The binder covers a mixed surface on ornithine carbamoyltransferase from *Bartonella*, an enzyme that makes citrulline from ornithine and carbamoyl phosphate. Greasy side chains from a helix and neighbouring strands form its centre, and charged residues lie around them. The sequence modelled may be only one domain of the enzyme. The binder is an antibody Fv with a heavy chain (HC) and a light chain (LC), each numbered sequentially from its first residue. Structures and effects alike were computed; nothing was measured at the bench.

Target sequence: MQLGYSETIADTARVLSRFVDIVILRTTKHQRMLELAQYAQIPVINALTDDTHPCQILADILTYEEHRGPITGKILAWLGDGNNVLHSLIEAAALFGFHLHVATPKGSEPQEQFLHWARERGAYLTLTHKSSKSSSRC

Starting binder, HC then LC: VH: EVQLQQFGAELVKPGASVKISCKASGYTFTDYYMDWVKQSHGKSLEWIGDIDPDNGETVYNQKFKGKATLTVDKSSSTAYMELRSLTSEDTAIYYCARDIHMSLDHWGQGTSVTVSS VL: DIVMTQSPSSLSVSAGEKVTMSCKSSQSLVLGDFPFPFVAWYQQKPGQPPKLLISGFLRRQSGVPDRFTGSGSGTDFTLTISSVQAEDLAVYYCQNLDVDNTTFGAGTKLELK

A model of the two together, with the target as the first chain:
């Protein structure tokens, strides 16, 4: 039994469930994603597969609003490599008025043009990455 | 319009128990954790624990395990804290506070508990 | 438990001055390999309960004046008041946002000359 390993995933899920309203996870470690989703008390969306599309993420947001109320003012966390789905979420943060916290590995950060576009429209975005906390807030 | 109503004072004897209340209004009671915080005169804030009003699950500061018991009554939107085996060290102001994303965004006015012979 | 150490314990300044107060955690505030800004700041005026100023993610709460700014990462966090006003007389507390045992600093008392 890997007590430390399993307890670490459960601890992560408990922390995320208390800090944010939705987690969007892009990871190649499928078993860790399943364990996180099992322990989390908030929606966990897998953004890894080729079937994950910007339209699917928007549909998931609409489903959240049907069951949990407006997404305006809520906190979403993205964990994993940046991609076009992340860029669509950054744009959606401006359009729907939710806070997006973006945690990516160094070198996989979202493109500045999307951050700039969203921030000009009032989006509240915070960024961090593994090697150091991002300081790029203009 | 979010309000957490606490009553102002309790005078109790050593060794007794006290149960203090926190009535919530202006929001959906079961959507937010409720936290309890102790403040002794001239001292900082100490977190006692929290309760999820939806399912009654609690987390306690180790220091207060066995001292405090947190409960809720969903039908009246009221949170309770019972303090047992009171001593002079329990004399303090006790706050309830609404918890959103781990931050305490609304606080009751506090209940002053005085433990005296 | 994570200890939150605030400094200075008190400040005495003139209205209009810039004030900076420090909060240092005994452990880096992270989730896994990612630093998250897991600190909140509260203002407590005499005879009142604490009031949330800055929530996690360094977010200023609605109704809090723009002169209040939270910053910092890792173990070092700062609350800045850009131009102190008379109504800012209070004790300021930082909070570690640990889901298992959230802790508060001892406070920084702000006085006006």
């Amino acid at each position: 039994m890997q007590l430390g390993y399993s307890e670490t995933i459960a601890d992560t899920a408990r922390v995320l469930s208390r800090f944010v309203d939705i987690v969007i996870l892009r990871t190649t470690k499928h078993q860790r994603m399943l364990e996180l989703a099992q322990y989390a008390q908030i929606p966990v969306i897998n953004a890894l597969t080729d079937d994950t599309h910007p339209c699917q993420i928007l549909a998931d947001i609409l489903t959240y609003e049907e069951h949990r109320g407006p997404i305006t003012g809520k906190i979403l966390a993205w964990l994993g490599d940046g991609n076009n789905v992340l860029h669509s979420l950054i744009e959606a943060a401006a359009l729907f008025g939710f806070h997006l916290h973006v945690a990516t590995p160094k070198g996989s950060e979202p493109q500045e043009q999307f951050l700039h576009w969203a921030r000009e429209r009032g989006a509240y975005l915070t960024l961090t990455h593994k090697s150091s906390k991002s300081s790029s807030r203009c | 319009e979010v309000q957490l109503q606490q009553f102002g004072a309790e005078l109790v004897k050593p060794g007794a128990s006290v149960k203090i209340s926190c009535k919530a209004s202006g929001y959906t009671f079961t959507d937010y954790y409720m936290d309890w915080v102790k403040q002794s005169h001239g001292k900082s804030l100490e977190w006692i624990g929290d309760i999820d009003p939806d399912n009654g699950e609690t987390v306690y500061n180790q220091k207060f395990k066995g001292k405090a018991t947190l409960t809720v009554d969903k039908s009246s939107s009221t949170a309770y804290m019972e303090l047992r085996s009171l001593t002079s060290e329990d004399t303090a102001i006790y706050y309830c506070a609404r918890d959103i994303h781990m931050s305490l965004d609304h606080w009751g006015q506090g209940t002053s508990v005085t433990v005296s012979s | 438990d994570i200890v939150m150490t605030q400094s200075p314990s008190s400040l005495s300044v003139s209205a209009g001055e810039k004030v900076t107060m420090s909060c240092k955690s005994s452990q880096s505030l992270v989730l896994g390999d990612f630093p998250f800004p897991f600190v909140a700041w509260y203002q407590q005026k005499p005879g009142q309960p604490p009031k949330l100023l800055i929530s996690g993610f360094l977010r200023r709460q609605s109704g809090v004046p723009d002169r209040f700014t939270g910053s910092g990462s890792g173990t070092d966090f700062t609350l800045t008041i850009s131009s102190v006003q008379a109504e800012d007389l209070a004790v300021y507390y930082c909070q570690n946002l640990d889901v298992d045992n959230t802790t508060f600093g001892a406070g920084t008392k702000l006085e006006l000359k």

In the starting model, HC Asp50 and HC Asp99 both formed salt bridges with target Arg18, while HC Met102 lay against Arg18 and Phe19. On the LC, a long first CDR loop rich in phenylalanine reached across the target's helix and strands, and Phe57 in the second CDR covered Val20, Ile75, His99 and His101. Each step below was compared with the parent, meaning the best design up to that point.

### Step 1: HC His101Phe with LC Asp33Trp

HC His101, in CDR-H3, packed against target Phe19 and Ile75 and hydrogen-bonded to Asp21. LC Asp33, in CDR-L1, lay against Lys130. If HC His101Phe and LC Asp33Trp were tested together, the pair would be expected to come out far behind the parent, which was therefore kept. Neither new side chain could be placed reliably. Phenylalanine cannot hydrogen-bond to Asp21 through its side chain, and tryptophan brings no negative charge to Lys130; either loss may have contributed, but the pair cannot be separated.

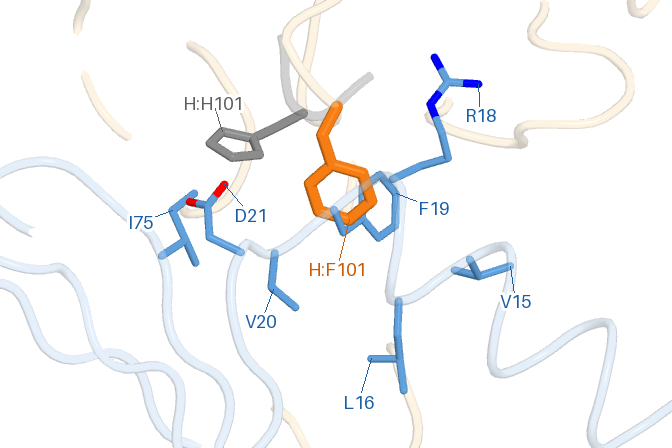
HC His101Phe laid onto the parent's pose, with the old side chain in gray, the new one in orange and target residues, including Phe19, Asp21 and Ile75, in blue. Each close-up shows one of several predicted models, with close polar atoms joined by dashes; the discussion ignores those that don't recur across predictions.

### Step 2: LC Val30Tyr

LC Val30, in CDR-L1, had no lasting contact with the target. LC Val30Tyr was predicted to make a better binder, and it became the new parent. Tyr30 itself gained no lasting contact either. The modelled pose shifted instead: LC Phe36 moved from target His101 to Phe19, LC Phe38 moved the opposite way, and the backbone hydrogen bond from LC Pro35 to Thr128 was lost. These contacts do not explain the gain.

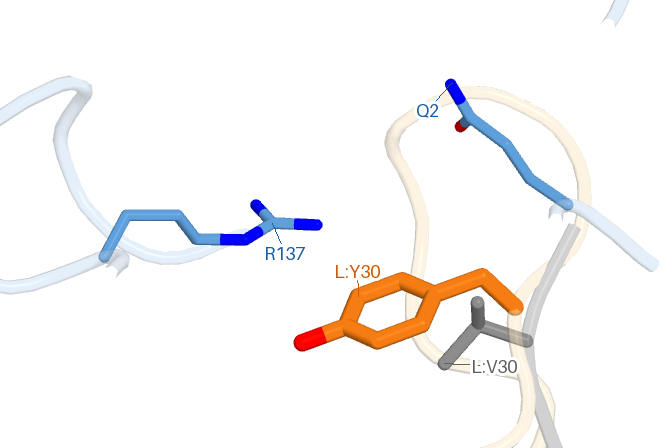
LC Val30Tyr, drawn with target residues Gln2 and Arg137.

### Step 3: LC Phe57Ile

LC Phe57, in CDR-L2, packed against target Phe19, Val20, Ile75 and His101, and its backbone hydrogen-bonded to Tyr124. In comparison to the parent, the binder carrying LC Phe57Ile showed a large predicted loss of affinity for the target, and the mutation was dropped. The model offered no dependable position for Ile57. Isoleucine is greasy too, but it is smaller and has no aromatic ring, so it probably covered this patch less well.

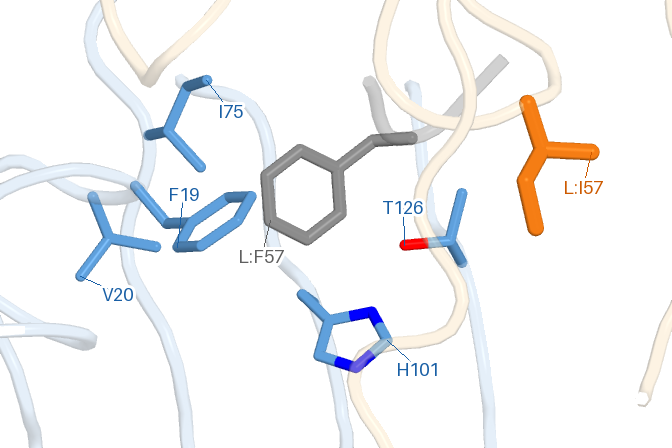
LC Phe57Ile laid onto the parent's pose, near target residues Phe19, Val20, Ile75, His101 and Thr126.

### Step 4: LC Leu31Ile

LC Leu31, in CDR-L1, rested on target Val15 and Leu16, two greasy helix residues. If LC Leu31Ile were tested, it would be expected to come out ahead of the parent, and it was carried forward. Ile31 kept both contacts in the model and added Phe19. The change preserved size and greasiness, so the extra contact is a plausible source of the gain.

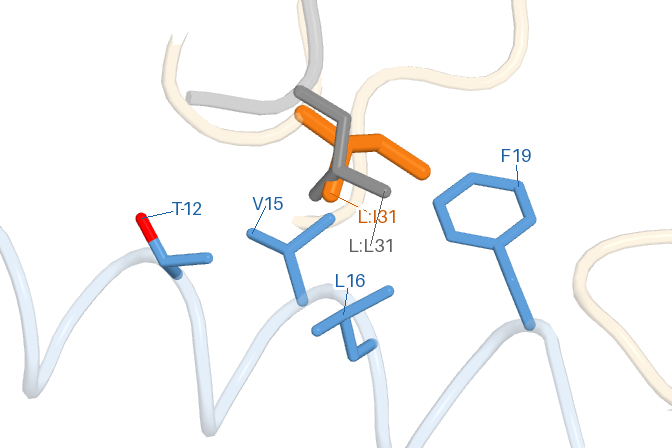
LC Leu31Ile, with target residues Thr12, Val15, Leu16 and Phe19.

### Step 5: LC Ile31Tyr with LC Pro37Glu

Both positions are in CDR-L1. LC Ile31 packed against target Val15, Leu16 and Phe19, and LC Pro37 against Thr128. LC Ile31Tyr with LC Pro37Glu was predicted to make a worse binder, and the parent stayed in place. Tyr31 retained only Val15, and Glu37 had no lasting contact. As the pose shifted, LC Phe34 gave up Ala103 and Lys130 for Thr12, while LC Phe36 picked up Leu16 and His101. Tyrosine's polar hydroxyl may have suited the greasy helix poorly, though the two mutations were not tested apart.

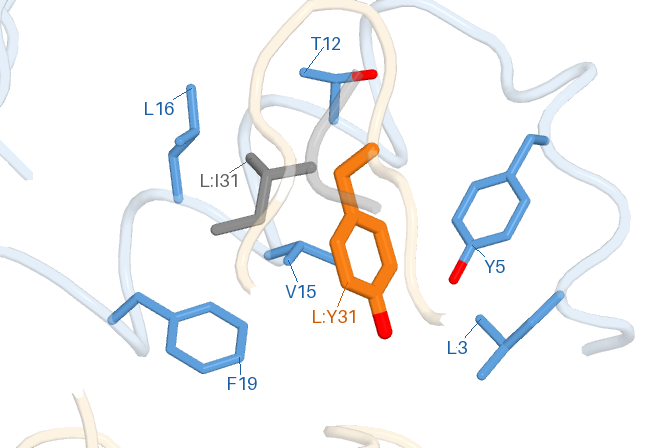
LC Ile31Tyr, with target residues Leu3, Tyr5, Thr12, Val15, Leu16 and Phe19.

### Step 6: HC His101Asn

HC His101 still packed against target Phe19 and Ile75 and hydrogen-bonded to Asp21. In comparison to the parent, the binder carrying HC His101Asn showed a large predicted loss of affinity for the target, and the histidine was retained. No trustworthy placement emerged for Asn101. Asparagine can hydrogen-bond, but it is smaller and has no ring, which suggests that polarity alone was not enough here.

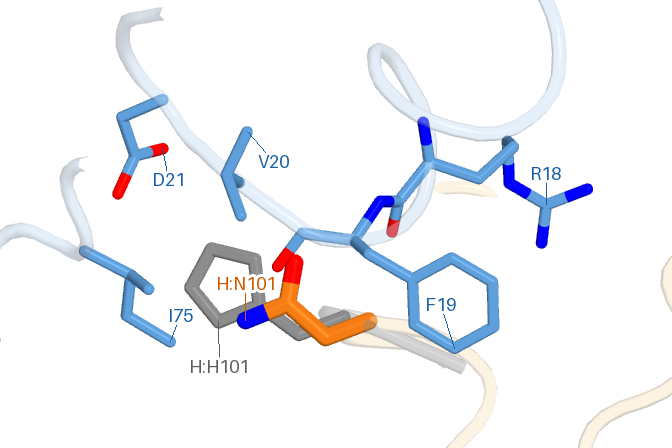
HC His101Asn laid onto the parent's pose, near target residues Arg18, Phe19, Val20, Asp21 and Ile75.

### Step 7: LC Gly32Leu, LC Asp33Gly and LC Arg59Ile

In CDR-L1, LC Gly32 made only marginal contact with target Thr12, and LC Asp33 formed a salt bridge with Lys130. In CDR-L2, LC Arg59 packed against Tyr124. If the three mutations were tested together, they would be expected to come out about level with the parent, which was not replaced. Leu32 now packed against Thr12 and Leu79, with a backbone hydrogen bond to Lys130. Ile59 covered Ile75, His99 and Tyr124, with a backbone hydrogen bond to Tyr124. Gly33 kept only a trace of contact with Lys130. The pose also shifted: LC Phe36 and LC Ile31 lost Phe19, LC Phe36 and LC Pro37 gained His101, LC Pro37 left Thr128, and the backbone of LC Pro35 bonded to Thr128. The new greasy contacts may have offset the lost salt bridge.

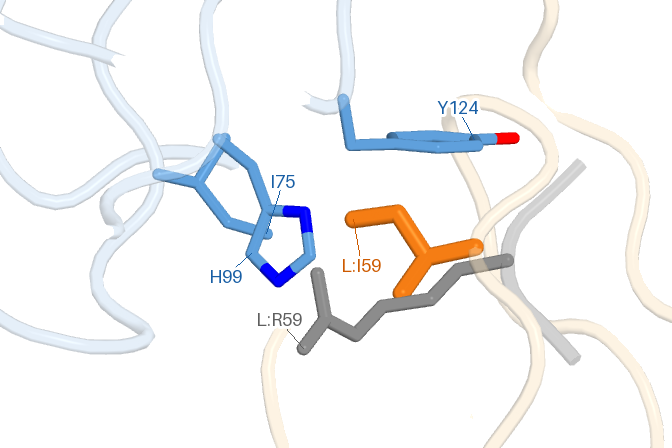
LC Arg59Ile, with target residues Ile75, His99 and Tyr124.

### Step 8: HC Asp50Val with LC Phe34Leu

HC Asp50, in CDR-H2, formed a salt bridge with target Arg18. LC Phe34, in CDR-L1, packed against Ala103 and Lys130. HC Asp50Val with LC Phe34Leu was predicted to make a far worse binder, and neither mutation was kept. The model could not settle either new side chain. Valine has no charge to pair with Arg18, a likely part of the loss, but the share due to LC Phe34Leu is unknown.

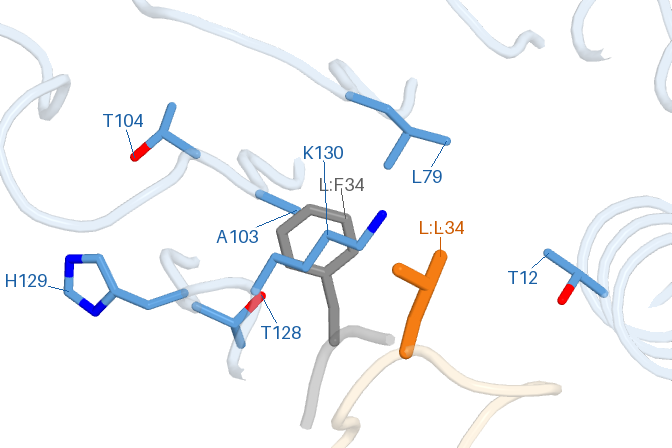
LC Phe34Leu, with target residues Thr12, Leu79, Ala103, Thr104, Thr128, His129 and Lys130.

### Step 9: LC Pro37Val

LC Pro37, in CDR-L1, packed against target Thr128. In comparison to the parent, the binder carrying LC Pro37Val showed a large predicted loss of affinity for the target, and the proline stayed. Val37 had no lasting contact. The pose shifted, with LC Phe36 moving from Phe19 to His101, LC Phe38 moving from His101 to Phe19, and HC His101 gaining Asp21. One lost contact seems too little to account for so large a drop, and the model does not explain the rest.

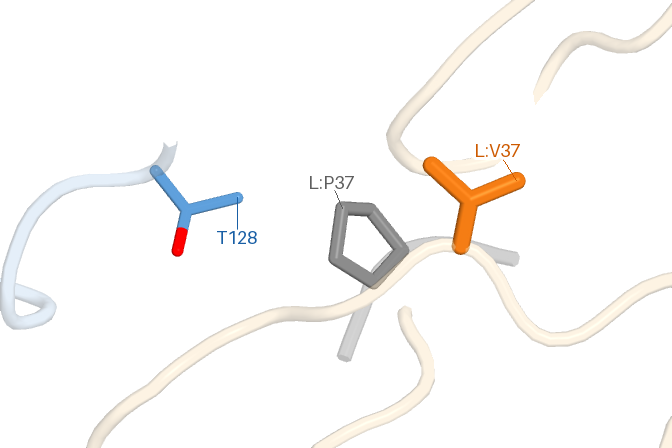
LC Pro37Val, with target residue Thr128.

### Step 10: LC Phe34Ser

LC Phe34 packed against target Ala103 and Lys130. If LC Phe34Ser were tested, it would be expected to come out behind the parent, which remained unchanged. Ser34 made only slight contact with the same two residues. LC Phe36 and LC Phe38 again exchanged Phe19 and His101, and LC Pro37 lost Thr128. Serine is small and polar, so it probably left the surface under this position poorly covered.

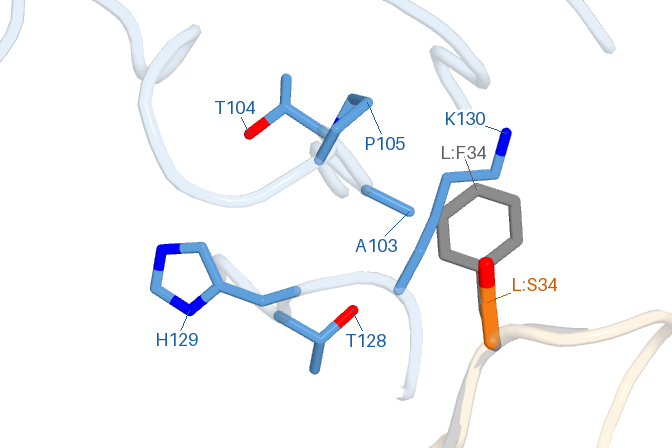
LC Phe34Ser, with target residues Ala103, Thr104, Pro105, Thr128, His129 and Lys130.

### Step 11: HC Met102Tyr with LC Pro37Val

HC Met102, in CDR-H3, packed against target Arg18 and Phe19, and LC Pro37 against Thr128. HC Met102Tyr with LC Pro37Val was predicted to make a far worse binder, and the parent was kept. Neither replacement had a reliable position. Since LC Pro37Val alone had already given a large predicted loss, this result says little about tyrosine at HC 102.

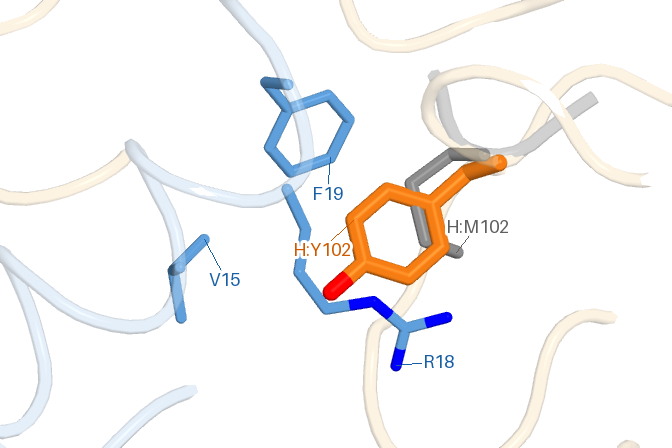
HC Met102Tyr, with target residues Val15, Arg18 and Phe19.

### Step 12: LC Val99Trp

LC Val99, in CDR-L3, packed against target Val15, Arg18 and Phe19. In comparison to the parent, the binder carrying LC Val99Trp showed a large predicted loss of affinity for the target, and valine was retained. Trp99 kept only Val15. The pose shifted, and the salt bridge between LC Asp100 and target Arg14 disappeared. Tryptophan is much larger than valine and may have been too bulky for this spot.

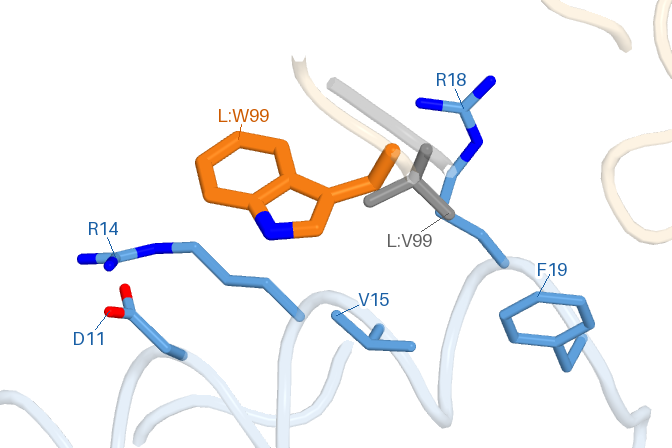
LC Val99Trp, with target residues Asp11, Arg14, Val15, Arg18 and Phe19.

### Step 13: LC Leu29Arg, LC Gly32Leu and LC Phe34Tyr

All three positions are in CDR-L1. LC Leu29 had no lasting contact, LC Gly32 only grazed target Thr12, and LC Phe34 packed against Ala103 and Lys130. If the three mutations were tested together, they would be expected to come out ahead of the parent, and all were carried forward. Tyr34 now packed against Leu79, Ala103, Thr104, Pro105 and Lys130, and its side chain hydrogen-bonded to the backbone of Gly80. Leu32 covered Thr12, Leu25 and Leu79, while Arg29 made marginal contact with Val15. LC Phe36 added His101, and LC Phe38 exchanged His101 for Val15 and Phe19; LC Ile31 lost Phe19 and LC Pro37 lost Thr128. Tyrosine keeps the aromatic ring and adds a polar group, which may have helped, but the gain belongs to the set.

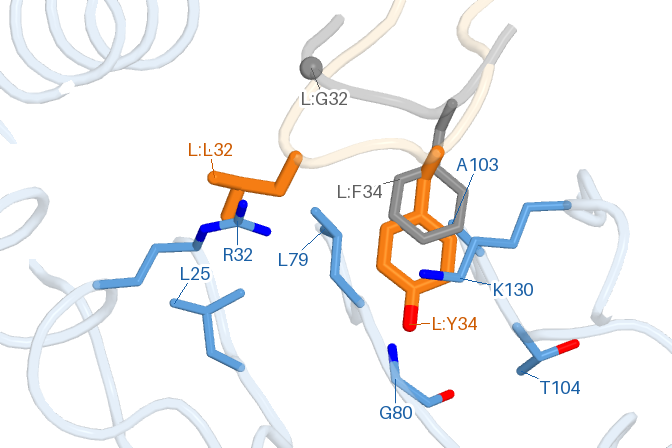
LC Phe34Tyr and LC Gly32Leu, with target residues Leu25, Arg32, Leu79, Gly80, Ala103, Thr104 and Lys130.

### Step 14: LC Pro35Glu with LC Pro37Thr

In CDR-L1, the backbone of LC Pro35 hydrogen-bonded to target Thr128, and its side chain packed against His129 and Lys130. LC Pro37 now made only marginal contact with Phe19. LC Pro35Glu with LC Pro37Thr was predicted to make a better binder, and the pair was carried forward. The backbone of Glu35 bonded to His101, Thr128 and the backbone of His129, while Thr37 still made only marginal contact with Phe19. HC His101 gained Val20 and Asp21, and LC Tyr30 gained Ser131. In exchange, LC Leu32 lost Leu79, and LC Tyr34 lost Pro105 and its hydrogen bond to Gly80. Proline's backbone is limited in hydrogen bonding, so replacing it may have allowed the additional bonds; the mutations were not separated.

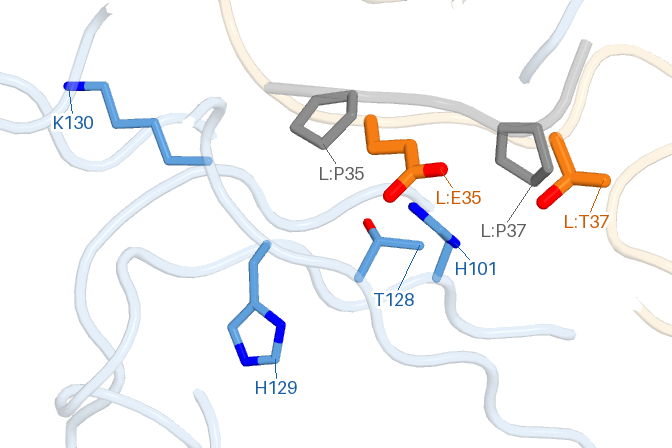
LC Pro35Glu and LC Pro37Thr, with target residues His101, Thr128, His129 and Lys130.

### The resulting binder

The design from step 14 was the best overall, with a predicted improvement over the starting binder that was large. Its seven mutations all lie in CDR-L1: Leu29Arg, Val30Tyr, Leu31Ile, Gly32Leu, Phe34Tyr, Pro35Glu and Pro37Thr. The HC is unchanged.

Final binder, HC then LC: VH: EVQLQQFGAELVKPGASVKISCKASGYTFTDYYMDWVKQSHGKSLEWIGDIDPDNGETVYNQKFKGKATLTVDKSSSTAYMELRSLTSEDTAIYYCARDIHMSLDHWGQGTSVTVSS VL: DIVMTQSPSSLSVSAGEKVTMSCKSSQSRYILDYEFTFVAWYQQKPGQPPKLLISGFLRRQSGVPDRFTGSGSGTDFTLTISSVQAEDLAVYYCQNLDVDNTTFGAGTKLELK

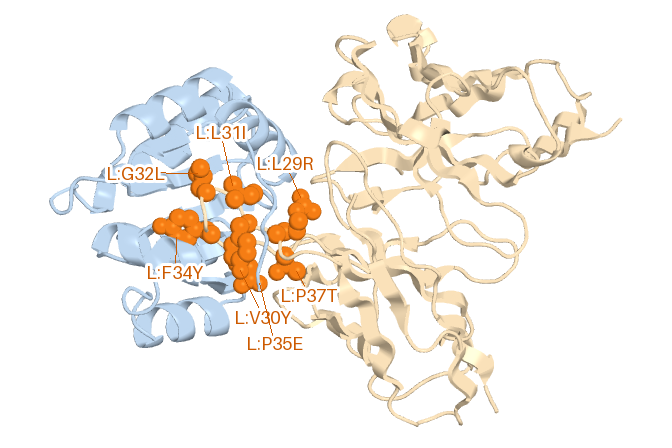
The whole final complex, with the target in pale blue, the binder in pale orange and the side chains that differ from the start as orange spheres.

### What this target wants from a binder

The predictions favor acidic side chains facing target Arg18. HC Asp50 and HC Asp99 fill that role, although Asp50 was changed only alongside another mutation and Asp99 never was. They also favor histidine at HC 101, beside Phe19, Ile75 and Asp21: asparagine alone was predicted to be much worse, as was phenylalanine in a pair.

On the LC, the clearest requirement is a large aromatic side chain at position 57, over Phe19, Val20, Ile75 and His101. Position 31 favors a compact greasy residue against Val15 and Leu16, with isoleucine ahead of leucine. Position 99 favors valine over bulky tryptophan. At position 34 an aromatic residue looks best: serine alone was worse, and tyrosine belonged to a favorable set. Leucine at position 32 appeared in one level set and one favorable set, so it seems at least tolerated.

Other lessons are less certain. Tyrosine at LC 30 was favored for reasons the contacts do not show. At LC 37, valine is best avoided, yet threonine was accepted together with glutamate at position 35, where added backbone hydrogen bonds may matter. The salt bridge from LC Asp33 to Lys130 may be replaceable, since its loss was tolerated when greasy contacts were gained nearby. Overall, the predictions advise against removing charge opposite Arg18, shrinking the aromatic residues that cover the greasy centre, or forcing bulk into the space beside Val15.